Tuning a nanobody against a bacterial plasmid stabilization system protein

The starting design is a nanobody that rests all three CDR loops on a bacterial plasmid stabilization system protein, mostly along a helix and a neighboring strand. Every structure and outcome here is a computed prediction, untested by experiment.

Target: MAKPQGYQIILEKRAKKEAENIPPPQRHRIDKAISSLSVNPRPVSCKKITQKEGYRIRAGNYRILYTIDDKAKIIVIYRIKVKGKDTYK

Starting nanobody: EVQLVESGGGLVQPGGSLRLSCAASGFNFQYYAMSWVRQAPGKGLEWVATILAITGSIDYVDSVKGRFTISRDNAKKSLYLQMNSLRAEDTAVYYCAKESLDGPGPDSRGQGTLVTVSS

Modelled complex:
Amino acid sequence: MAKPQGYQIILEKRAKKEAENIPPPQRHRIDKAISSLSVNPRPVSCKKITQKEGYRIRAGNYRILYTIDDKAKIIVIYRIKVKGKDTYK
Amino acid sequence: EVQLVESGGGLVQPGGSLRLSCAASGFNFQYYAMSWVRQAPGKGLEWVATILAITGSIDYVDSVKGRFTISRDNAKKSLYLQMNSLRAEDTAVYYCAKESLDGPGPDSRGQGTLVTVSS
């Protein structure tokens, strides 16, 4: 029986808008980082978010927040955020 | 096996237009950024344009901005390059390239399609 080659990536509306507001060089890095999750949903650099559902990876000064459904083989990207002075939540 | 097959090249006069196509198979096309690169006679490879997998964002080399349009159709596993206002310096073999997930640059390309811009 054949299984999907990797995980399906879904960007929630907010995350898609956040990505589109990022300058092209950084956006390319973010796009590659998200695409790589389809092959490896838990890279060594990922961190589980304490007391929240999901995971976080870095792409430059940006943090990509996502959830993993291993049974369905689906990853949902729900935020793409700049770390630091603009992030209070 | 990854396969990339370019088509649509030909002979065209300066100021003319061509549309290149690339049929992809053997990988999950929708997860990979795709690029066009070209090689003019006796020259090295030159990157032309990239379209990203997830966001769909596009970038071009400065010399083709405003003249070329890259696009993709994930359902048809196809990549396109609409080339308008062609110039002699656009003469090259054009290659469809699959970008690597793990590093810079492509990890696969096709055999290419020749574009000749000549009076």

Residues are numbered sequentially along each chain, not by an antibody scheme. In CDR1, Y31 hydrogen-bonds to target Y7 and S35 and lies against S38. In CDR2, the backbones of A53, I54 and T55 all hydrogen-bond to target D31, while the side chains of L52 and I54 cover the surface around it. In CDR3, the backbones of S100 and G103 hold target K32. Each mutant is made from, and compared with, the best design so far, called the reference.

Which way does affinity move with S57D? Prediction: nowhere; it stays about level. This CDR2 serine leans on target R27, and aspartate adds a salt bridge to it. Target I9 also trades its contact with binder I54 for one with Y31. The charge pair may only repay the cost of shedding water, and the reference stands.

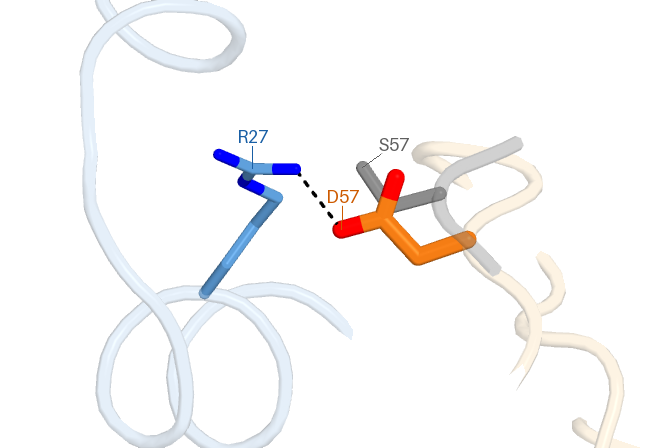
S57D beside target R27, with the old side chain gray, the new one orange and the target blue. Here and below, any dashes link polar atoms that lie close in one sampled model; some don't hold up in repeat predictions, and the text doesn't count them.

Does L52I+P104E give the target a stronger partner? Prediction: no, a weaker one. In the reference, CDR2's L52 lies across target R27, H28 and D31, while CDR3's P104 grazes target K32. The mutant cannot be placed reliably, so either an awkward branched isoleucine or a loop loosened without proline could be responsible.

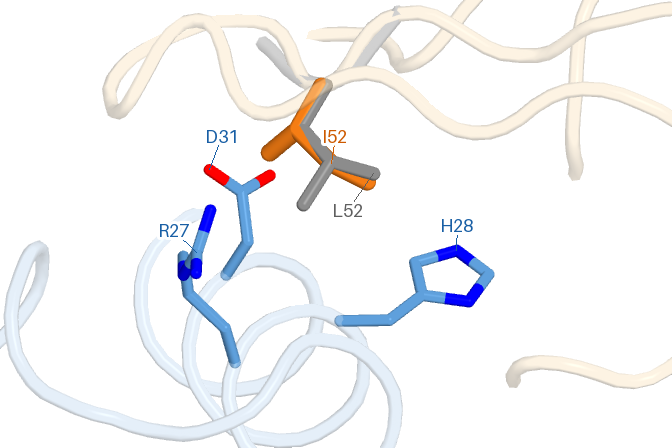
L52I, overlaid on the reference pose, with target R27, H28 and D31.

Is binding stronger or weaker with Y32S? Prediction: much stronger, and this mutant becomes the reference. Neither side chain at this CDR1 position keeps contact with the target. Next door, however, binder Y31 moves its hydrogen bond from the backbone of target Y7 to that of I9, and settles against I9. Removing a bulky ring may let the loop sit better on the strand.

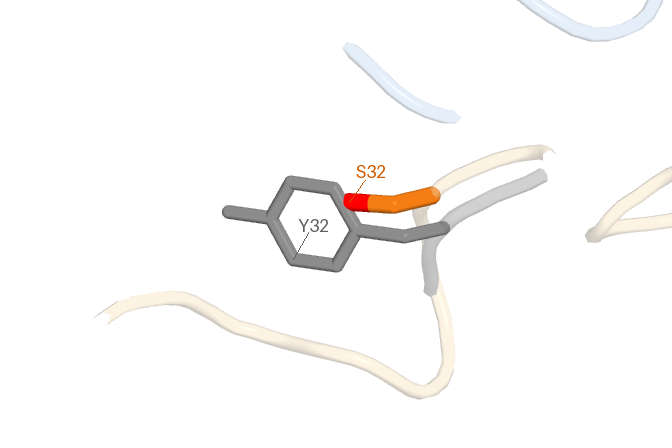
Y32S, with no target residue near enough to draw.

Where does S57T+E99D take affinity? Prediction: downward. Threonine in CDR2 gains a hydrogen bond and closer packing with target R27, but shortening CDR3's E99 loses its contact with target H28. That loss may outweigh the gain, though neither replacement is tested alone.

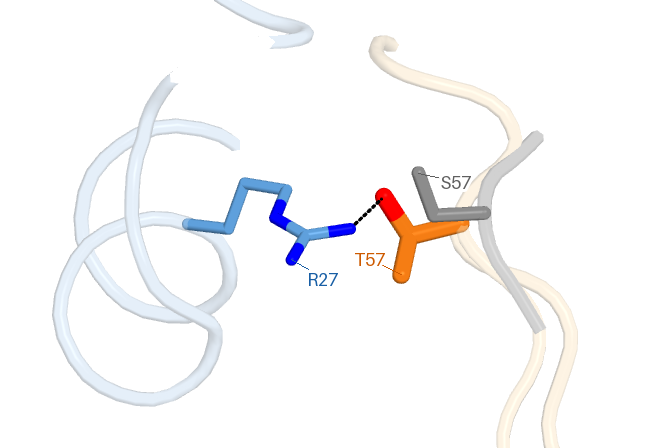
S57T beside target R27.

Would S100V make a stronger partner than the reference? Prediction: no, a weaker one. With valine, this CDR3 position no longer bonds to target K32 through its backbone and only brushes it. Binder G103 loses its bond to that lysine too. Valine branches close to the backbone and probably disturbs the loop shape that aims both bonds.

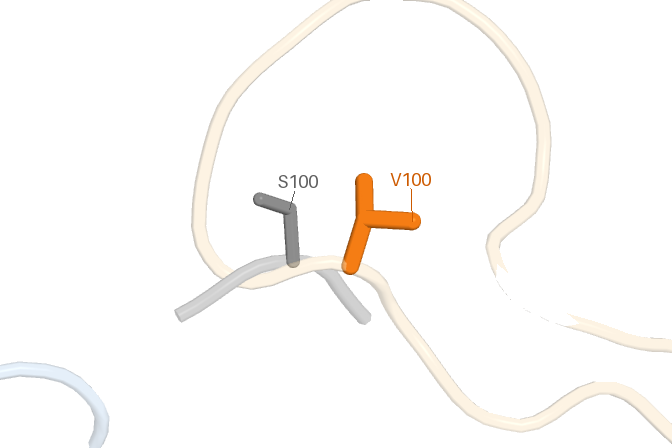
S100V, with no target residue within drawing range.

Which word fits the binding of A53R, stronger or weaker? Prediction: weaker, by a wide margin. Binder A53 supplies one of CDR2's backbone bonds to target D31, and the mutant finds no dependable position on the target. Arginine might seem a natural match for aspartate, but this turn may lack room for it.

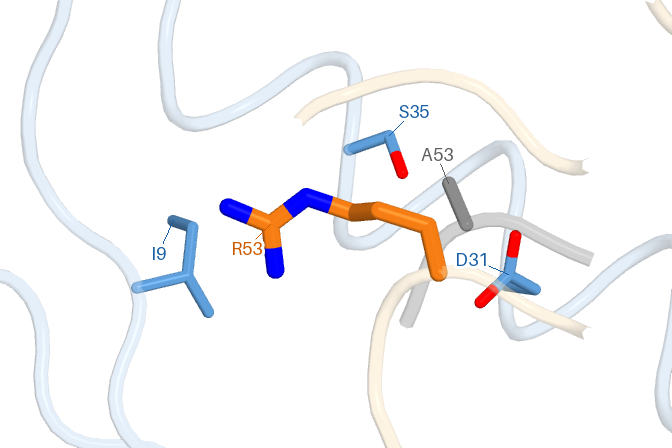
A53R with target I9, D31 and S35.

Does affinity rise or fall with P104F? Prediction: it falls. Phenylalanine only skims target K32, as proline does, while neighboring binder G103 loses its backbone bond to that lysine. Proline's rigidity plausibly holds CDR3 in shape.

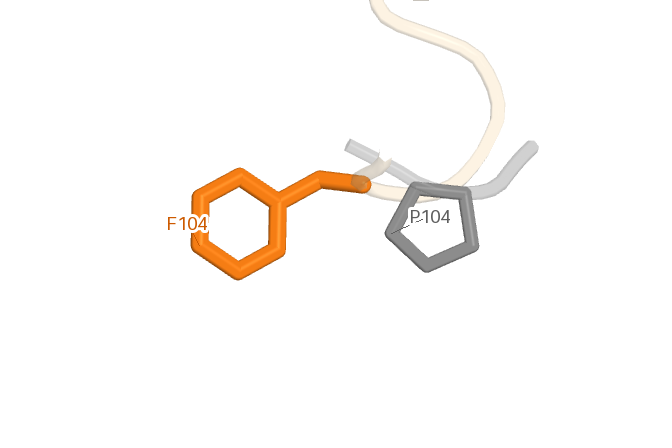
P104F, with the reference binder overlaid on the mutant's pose.

Is Y31N+G103S a stronger partner for the target? Prediction: no, a far weaker one. Binder Y31 spreads over target Q8, I9, S35 and S38 and bonds to the I9 backbone. Asparagine keeps the backbone bond to S35 and adds a hydrogen bond to S38, but gives up the packing and the link to the strand. Serine at binder 103 preserves the bond to target K32, so the missing ring is the likelier cause.

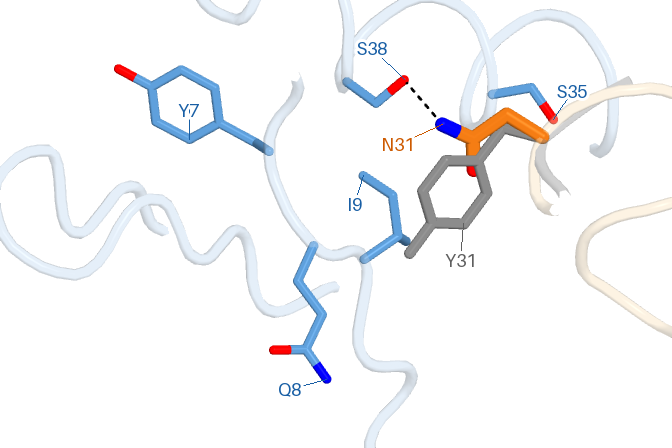
Y31N with target Y7, Q8, I9, S35 and S38.

Stronger or weaker: how does E99Y bind? Prediction: weaker. Glutamate and tyrosine both rest against target H28, so the contacts do not explain the drop. The negative charge may be useful near the target's basic residues.

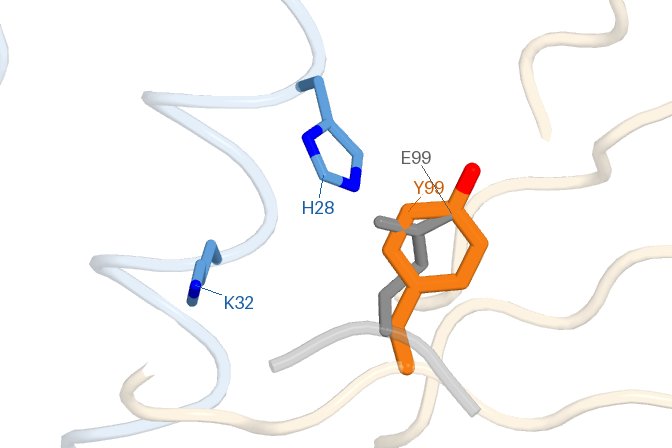
E99Y with target H28 and K32.

In which direction does E99Y+G105Y shift affinity? Prediction: steeply downward. Binder position 99 still meets target H28, and position 105 has no lasting contact before or after. Since E99Y alone costs less, G105Y seems to add harm, perhaps because CDR3 needs glycine's flexibility or small size there.

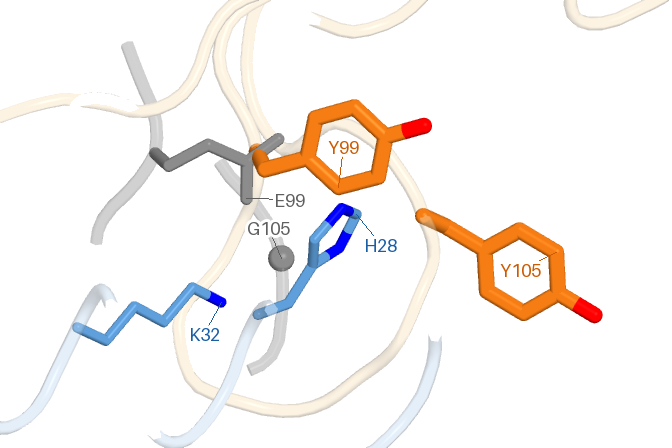
E99Y+G105Y with target H28 and K32.

Does the target gain a stronger partner in Y31F+L52R? Prediction: no, a much weaker one. No trustworthy pose emerges, leaving only chemistry to reason from. Phenylalanine lacks the hydroxyl that binder Y31 offers the backbone of target I9, and arginine at binder 52 would bring a positive charge beside target R27. Either could hurt.

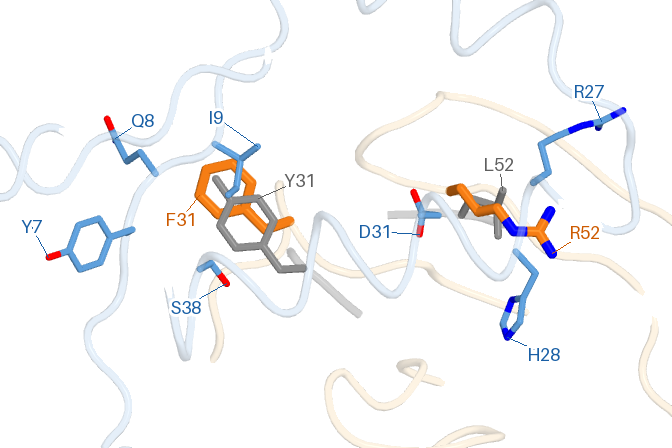
Y31F+L52R with target residues including I9, R27, H28, D31 and S38.

Would you call L52F+I54L a stronger or weaker binder? Prediction: far weaker. In the reference, binder L52 covers target R27, H28 and D31, and binder I54 nestles among target L11, D31, I34 and S35. Both replacements stay hydrophobic, yet the mutant's placement is uncertain, suggesting that shape matters at one or both sites.

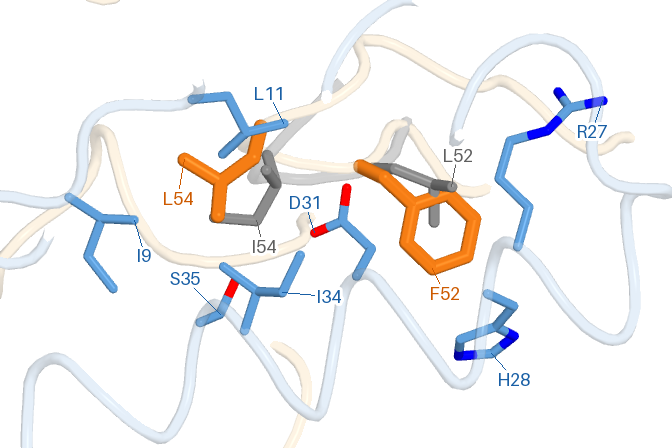
L52F+I54L with target I9, L11, R27, H28, D31, I34 and S35.

What does A33Y do to affinity? Prediction: it drops sharply. This CDR1 alanine only just reaches target D31, and with tyrosine the nanobody has no convincing pose. A light contact need not mean spare room: the ring may crowd the aspartate that CDR2 holds.

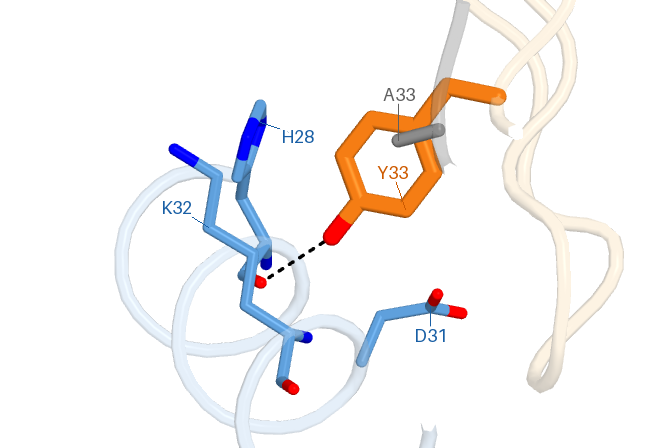
A33Y with target H28, D31 and K32.

Does T55I+I58T offer a stronger partner than the reference? Prediction: yes, a stronger one, and both replacements join Y32S in the new reference. Isoleucine at CDR2 position 55 keeps the backbone bond to target D31 and adds packing against A19, R27 and D31, whose carbon-rich parts can suit a hydrophobic neighbor. Binder position 58 makes no sustained contact either way, so T55I is the likelier contributor, although it is not tested alone.

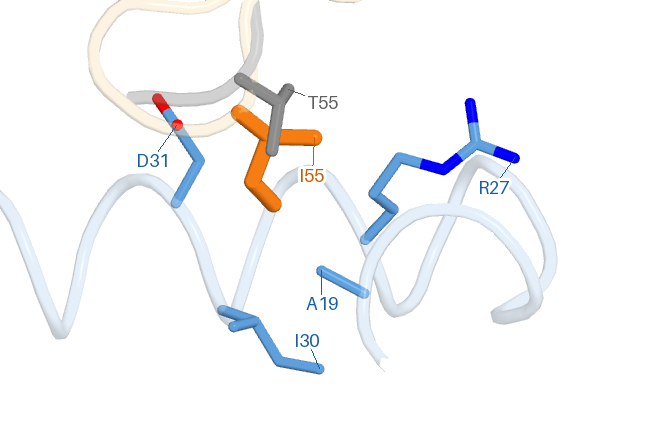
T55I with target A19, R27, I30 and D31.

Is stronger or weaker the word for I54Y? Prediction: much weaker. Tyrosine keeps the backbone bond to target D31 but loses isoleucine's packing on L11 and D31, and binder Y31 lets go of target I9. Binder I55 now touches target I30, and binder D59 forms a salt bridge with target R27. The larger ring may tip the nanobody away from the strand, at a cost these gains cannot cover.

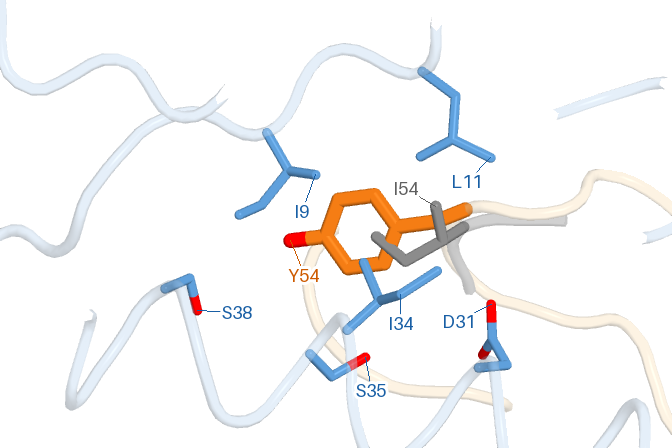
I54Y with target I9, L11, D31, I34, S35 and S38.

Which way does affinity go with I54K+L101W? Prediction: a long way down. The mutant has no reliable pose. Lysine would put a charge where binder I54 meets the target's hydrophobic I9, L11 and I34, while tryptophan adds bulk where CDR3's L101 lightly touches target K32, S35 and S36. Their effects cannot be separated.

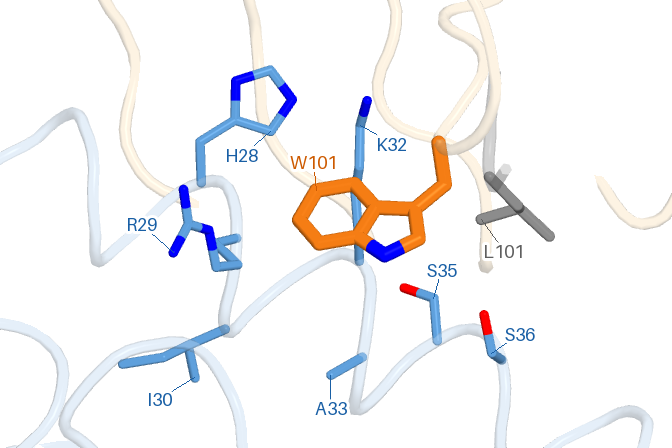
L101W, overlaid on the reference pose, with target residues including K32, S35 and S36.

The best design overall is Y32S+T55I+I58T. It is predicted to bind far better than the start, with moderate confidence in the modelled interface.

Final nanobody: EVQLVESGGGLVQPGGSLRLSCAASGFNFQYSAMSWVRQAPGKGLEWVATILAIIGSTDYVDSVKGRFTISRDNAKKSLYLQMNSLRAEDTAVYYCAKESLDGPGPDSRGQGTLVTVSS

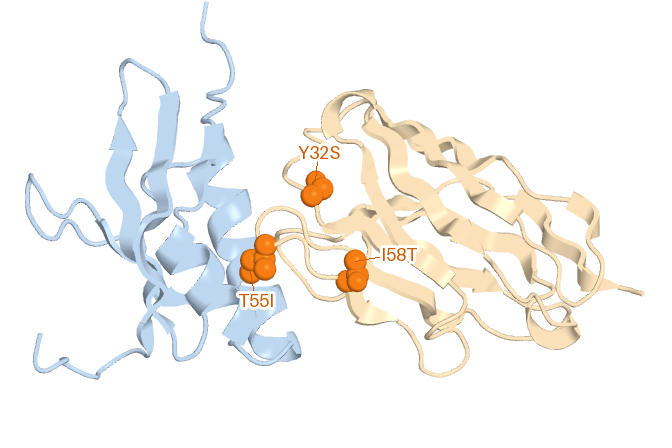
The final complex, with the target pale blue, the binder pale orange and the side chains of Y32S+T55I+I58T as orange spheres.

What does this target want from a binder? The predictions favor a CDR2 whose backbone at positions 53 to 55 grips target D31, with a small alanine at 53 and well-fitted aliphatic side chains around it: L52, I54 and probably I55. In CDR1 they favor tyrosine at 31, reaching the target strand at I9, beside a small serine at 32. In CDR3 they favor keeping E99 against target H28, along with S100, G103, P104 and G105 in the loop whose backbone holds target K32.

They disfavor bulky side chains at binder positions 33 and 53, tyrosine at 54, and replacements that cost CDR3 its backbone bonds. An added salt bridge or hydrogen bond to target R27 brings no predicted gain in the mutants that introduce one at binder 57, so close packing and preserved loop shape appear to deserve priority.